Mutations in a minibinder against an ArsR/SmtB family transcription factor

The binder covered a long, largely polar surface on its target, an ArsR/SmtB family transcription factor from Micrococcales. The site ran from a helix bearing two glutamates, across a helix of mixed charged and nonpolar residues, to strands and a loop rich in arginine and lysine. The 80-residue binder met this surface mainly with its second helix.

Target sequence: MNEPRTTDPAVSGVPLPRSTAEELAQTLRAVADPTRLQLLSLILGAEEGRATVGQLAEVLGVSQPTITHHVKILVEDGLLMREREKKYIWLSVASERRAALEDLLR

Starting binder: MTKEELEKELAETEAINDVVKAKMADAKRSYKELKAALAGDEKKLSALFKKYMSIMRGLADQDMDLLVYMEQLEIAIEAQ

All structures and binding outcomes described here were computed, and none was measured. Each mutant was built from the parent sequence, meaning the best design up to that point, and compared with it. All mutations were in the binder.

1. Ala60→Tyr and Met64→Phe were made together, midway along the second helix. Ala60 had rested on target Glu76 and hydrogen-bonded through its backbone to target Arg82, while Met64 lay against target Thr68, Val71 and Arg82. Predicted binding by the double mutant fell far behind that of the parent sequence. No reliable complex emerged. The aromatic rings may have been too bulky, though neither could be blamed individually.

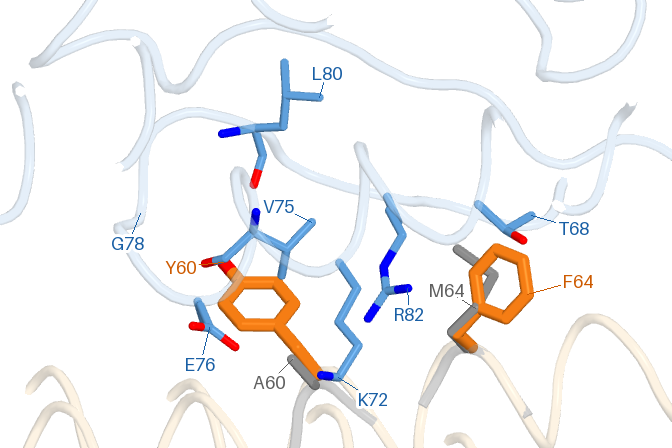
Ala60→Tyr and Met64→Phe overlaid on the parent pose near target Thr68, Lys72, Val75, Glu76 and Arg82, with old side chains gray, new ones orange and target residues blue. In every panel, a dashed line is a polar contact in that particular model; the text follows the consensus of the predictions, so the two can differ.

2. Met53→Arg replaced a second-helix side chain that leaned on target Gln26. Relative to the parent sequence, the mutation was predicted to strongly disfavor complex formation. The binder's placement became uncertain, perhaps because a charged group was hard to accommodate where methionine had packed.

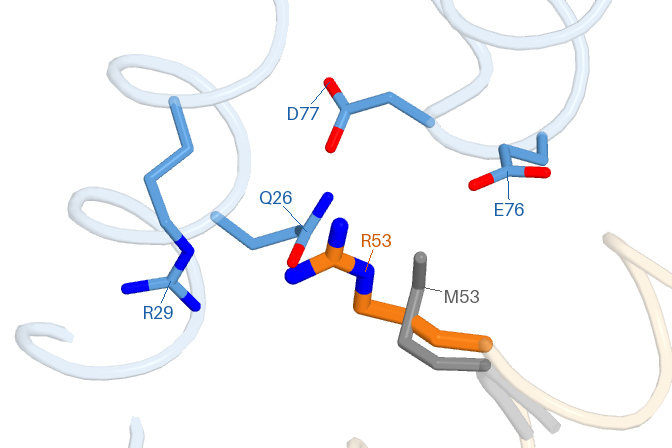
Met53→Arg overlaid on the parent pose, with target Gln26, Arg29, Glu76 and Asp77.

3. Glu42→Arg reversed a charge early in the second helix, where glutamate had hydrogen-bonded to the backbone and side chain of target Ser19. The mutant was predicted to engage the target less tightly than the parent sequence did. The arginine sat near target Arg18, suggesting repulsion on top of the lost hydrogen bonds. Binder Leu45 and Met64 also lost their packing against target Ser19 and Arg82, respectively.

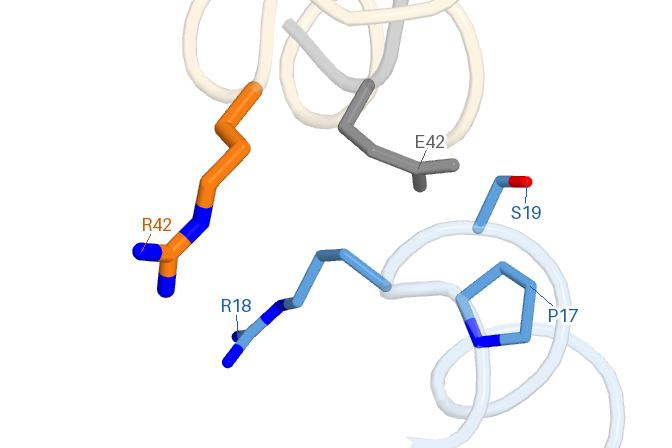
Glu42→Arg beside target Pro17, Arg18 and Ser19.

4. Phe49→Tyr added a hydroxyl to a second-helix ring that lay across target Glu22, Glu23 and Gln26. The mutation was computed to be unfavorable for binding. The new contacts could not be assigned with confidence, but the hydroxyl may have lacked room or a hydrogen-bonding partner.

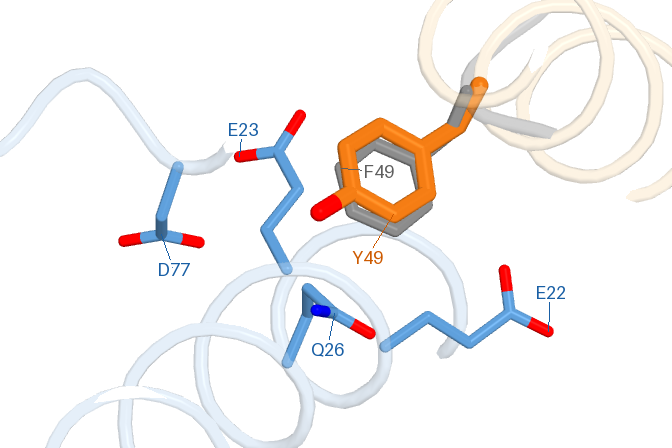
Phe49→Tyr with target Glu22, Glu23, Gln26 and Asp77.

5. Glu78→Ile changed a residue near the binder's C-terminus that had packed and formed a salt bridge with target Lys87. Modelled binding trailed that of the parent sequence by a wide margin. No dependable pose was found. Isoleucine cannot pair with a lysine's charge, so loss of the salt bridge was a plausible cause.

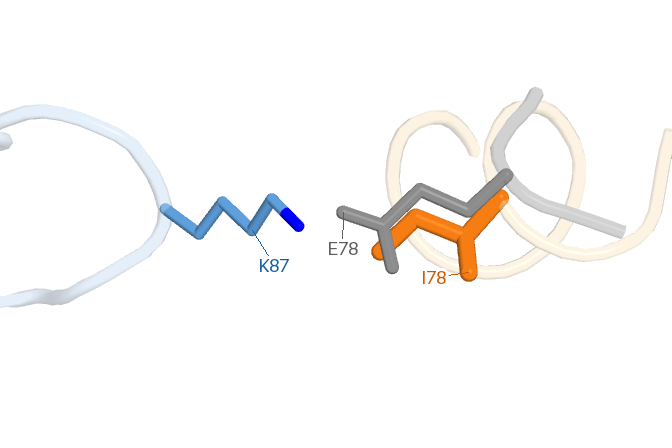
Glu78→Ile superimposed on the parent pose beside target Lys87.

6. Phe49→Lys put a flexible cation in place of the ring covering target Glu22, Glu23 and Gln26. Compared with the parent sequence, it seemed in the prediction to greatly disfavor association. The binder had no well-defined position. Any attraction to the glutamates apparently could not replace the ring's broad packing surface.

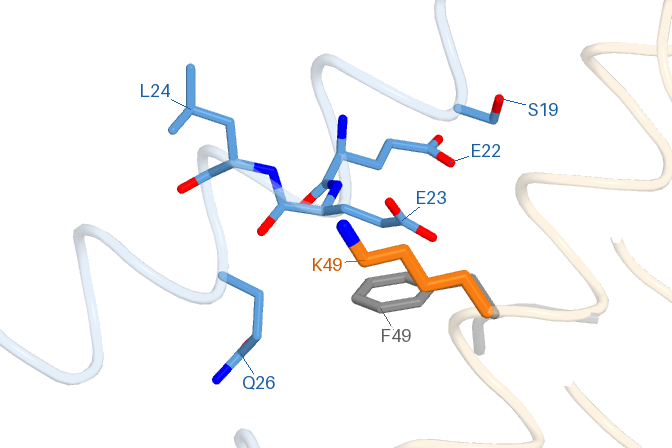
Phe49→Lys overlaid on the parent pose near target Ser19, Glu22, Glu23 and Gln26.

7. Glu42→Phe exchanged the carboxylate bonded to target Ser19 for an aromatic ring. This binder was expected to hold the target far less tightly than the parent sequence. It could not be placed reliably. Target Ser19 lies near the start of a helix, where free backbone NH groups welcome an acceptor, and phenylalanine probably left them unsatisfied.

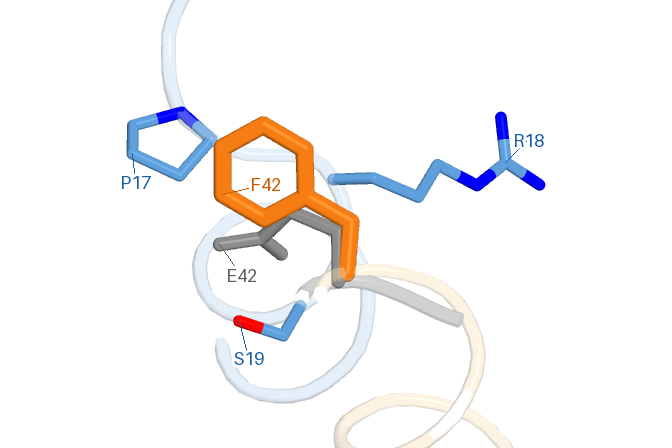
Glu42→Phe superimposed on the parent pose, with target Pro17, Arg18 and Ser19.

8. Phe49→Arg was combined with Met56→His, two turns farther along the helix. Phe49 had covered target Glu22, Glu23 and Gln26, whereas Met56 only grazed target Glu76. The pair was predicted to be highly unfavorable for binding, and no convincing complex formed. Removal of the ring could have sufficed, judging from the earlier mutants, but the histidine's effect was not isolated.

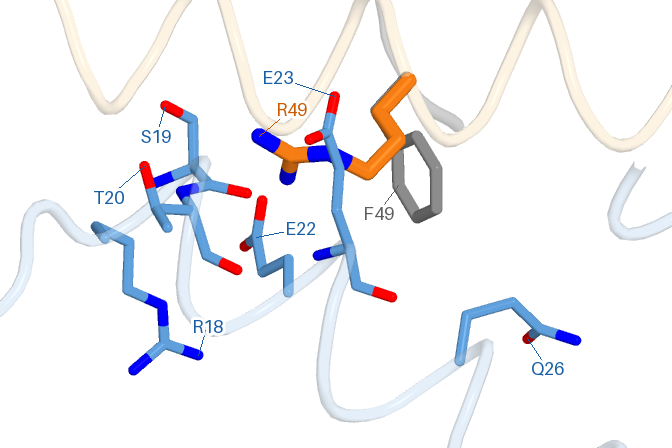
Phe49→Arg overlaid on the parent pose near target Ser19, Glu22, Glu23 and Gln26.

9. Glu74→Asp shortened an acid late in the second helix that formed a salt bridge with target Arg84 and touched target Lys87. Predicted binding far surpassed that of the parent sequence. Aspartate kept both interactions, while binder Glu14 and Asp63 stopped packing against target Arg84 and Arg82, respectively. These contacts did not explain the gain. The mutant became the parent sequence.

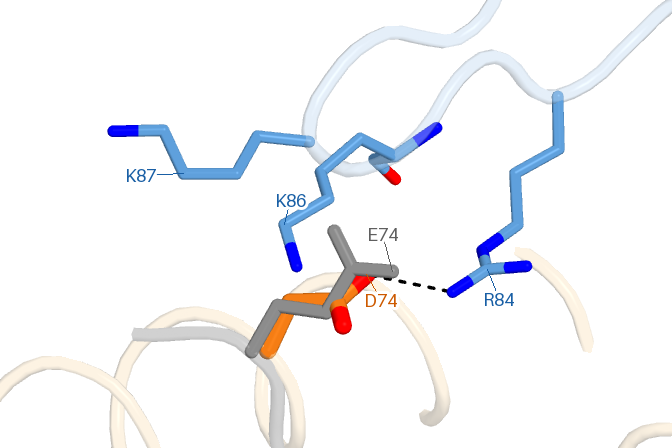
Glu74→Asp with target Arg84, Lys86 and Lys87.

10. Phe49→Lys was repeated in the Asp74 binder, again removing the ring from target Glu22, Glu23 and Gln26. Relative to the new parent sequence, it was computed to strongly disfavor complex formation. The pose was again unresolved, suggesting that the need for the ring persisted.

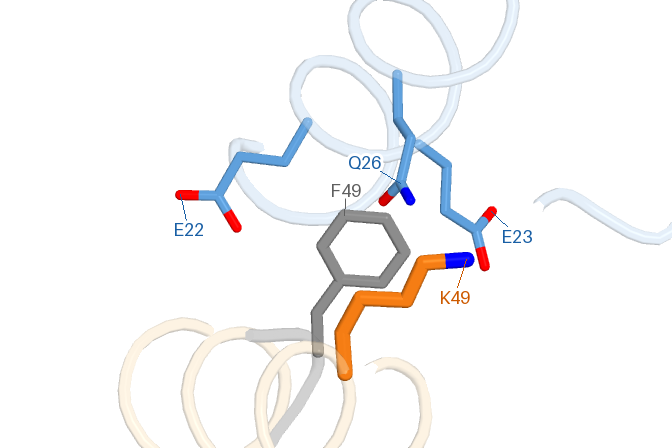
Phe49→Lys with target Glu22, Glu23 and Gln26.

11. Glu42→Pro removed a side chain that now hydrogen-bonded to the backbone of target Arg18 and Ser19 and to the serine hydroxyl. The modelled mutant engaged the target much less tightly than the parent sequence did. Proline made no consistent target contact, which again pointed to the value of those hydrogen bonds.

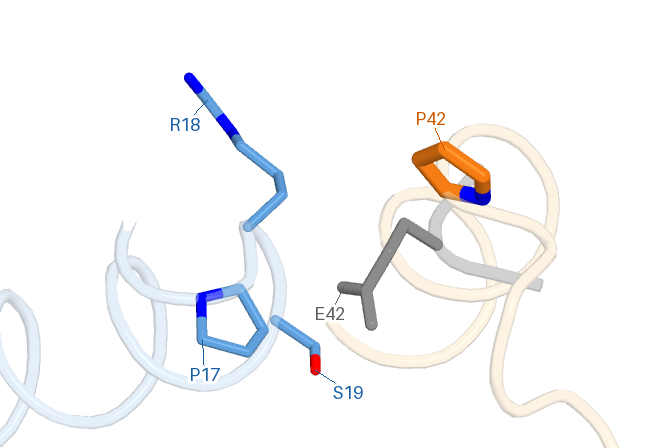
Glu42→Pro near target Pro17, Arg18 and Ser19.

12. Leu45→Met altered a second-helix residue resting on target Ser19. The mutation was unfavorable for predicted binding. Methionine still reached the serine, but binder Ala60 lost a contact with target Val75. The longer, unbranched chain may have shifted how the helix was seated.

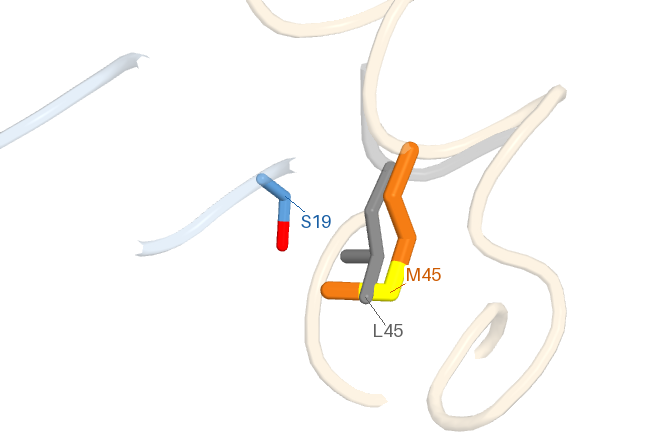
Leu45→Met beside target Ser19.

13. Leu45→Thr and Ser46→Lys changed neighbors that had, respectively, packed against target Ser19 and hydrogen-bonded to target Glu22. Computed binding lagged far behind that of the parent sequence, and no trustworthy pose was obtained. Reduced packing by threonine or crowding by lysine could have been responsible, but the two were not separated.

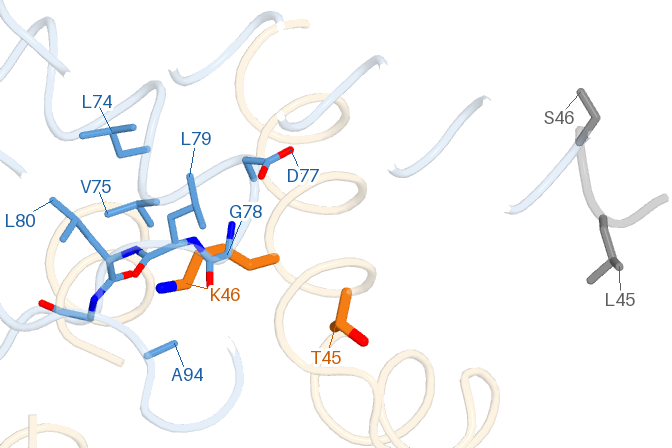
Leu45→Thr and Ser46→Lys overlaid on the parent pose, with target residues including Leu74, Val75, Asp77 and Leu80.

14. Phe49→Met substituted a flexible nonpolar chain for the ring on target Glu22, Glu23 and Gln26. Against the parent sequence, it was predicted to sharply disfavor association. Methionine touched the same three residues, and binder Asp63 regained its packing against target Arg82, so the contacts alone did not account for the loss. The ring's flat, rigid shape probably mattered beyond its hydrophobicity.

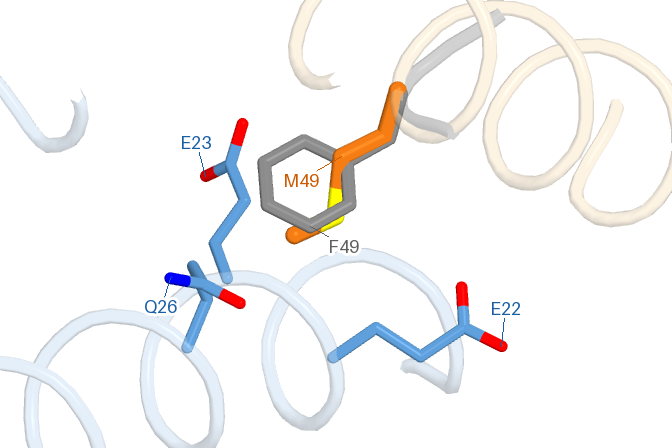
Phe49→Met against target Glu22, Glu23 and Gln26.

15. Glu71→Gln neutralized a second-helix residue that only brushed target Gln64, Lys87 and Ile89. The mutant was predicted to engage the target more tightly than the parent sequence did. Glutamine hydrogen-bonded to the backbone of target Lys87 and packed against that residue and target Ile89. Binder Ile75 also gained contact with the lysine. Unlike a carboxylate, an amide can donate a hydrogen bond to a backbone carbonyl, which likely helped. The mutation was carried forward alongside Asp74.

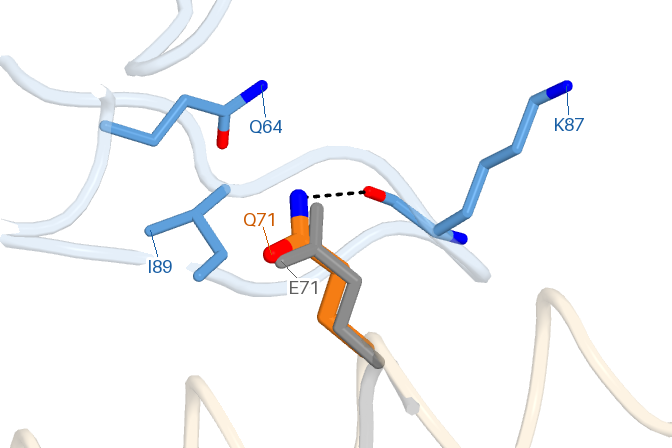
Glu71→Gln with target Gln64, Lys87 and Ile89.

16. Asp26→Leu changed a first-helix residue with no persistent target contact. The mutation was computed to be roughly neutral for binding. Leucine also stayed clear of the target, which probably explained the indifference, and it was not kept.

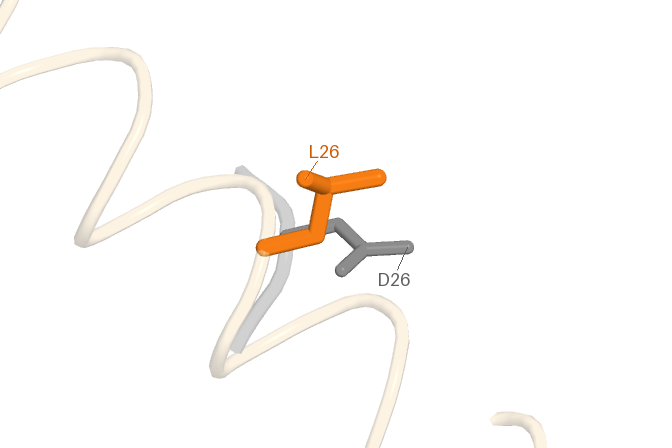
Asp26→Leu, with no target residue near enough to draw.

17. Ala60→Val was paired with the reversion Asp74→Glu. Ala60 had touched target Val75 and Glu76, while Asp74 formed a salt bridge with target Arg84 and lay against target Lys86 and Lys87. Predicted binding exceeded that of the parent sequence. Valine kept alanine's contacts and also reached target Lys72, glutamate kept aspartate's partners, and binder Val68 lost contact with target Thr68. Fuller packing by valine was a plausible reason, since aspartate had earlier been preferred at binder position 74, but neither mutation was tested alone in this background. Both were retained.

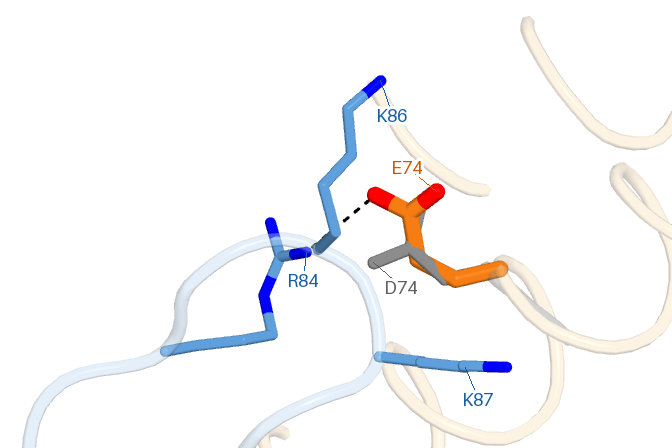
Asp74→Glu with target Arg84, Lys86 and Lys87.

18. Ile75→Arg placed a positive charge late in the second helix, where isoleucine had leaned on target Lys87. Relative to the parent sequence, it was predicted to disfavor complex formation. Arginine still packed against the lysine, so the cost may have come from bringing like charges together.

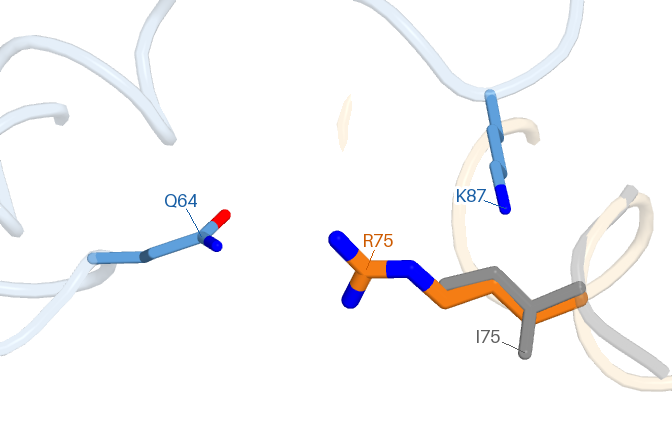
Ile75→Arg near target Gln64 and Lys87.

The best design was mutant 17, with a confidently modelled interface and far better predicted binding than the starting binder. It differed from the start by Ala60→Val and Glu71→Gln, position 74 having returned to glutamate.

Final binder: MTKEELEKELAETEAINDVVKAKMADAKRSYKELKAALAGDEKKLSALFKKYMSIMRGLVDQDMDLLVYMQQLEIAIEAQ

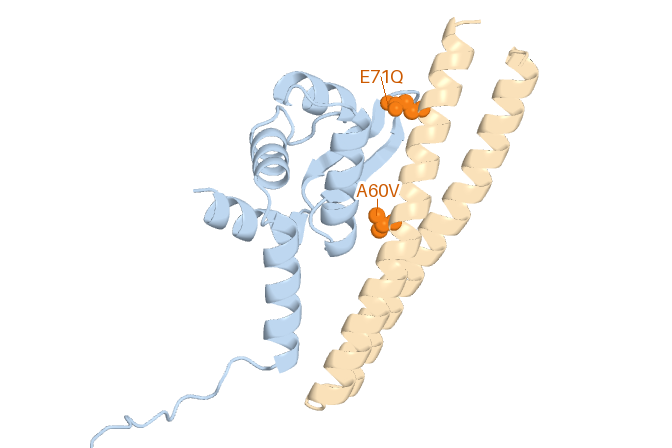
The final complex, with the target pale blue, the binder pale orange and the side chains changed from the start shown as orange spheres.

The predictions favored a binder helix that matched each part of the target surface in turn. At one end, they favored Glu42 to accept hydrogen bonds from target Ser19, Leu45 to pack beside it, and Phe49 to lie across target Glu22, Glu23 and Gln26. In the middle, the best model used nonpolar side chains of moderate size at Met53, Val60 and Met64. Around them were salt bridges that were never directly mutated: binder Arg57 to target Glu76, binder Asp61 and Asp65 to target Lys72, and binder Asp63 to target Arg82. Facing target Arg84 and Lys87, the favored binder had an amide at 71, acids at 74 and 78, and a nonpolar residue at 75. The predictions argued against replacing binder Glu42, Leu45 or Phe49, placing aromatic rings at both 60 and 64, removing the acid at 78, or introducing arginine at 53 or 75.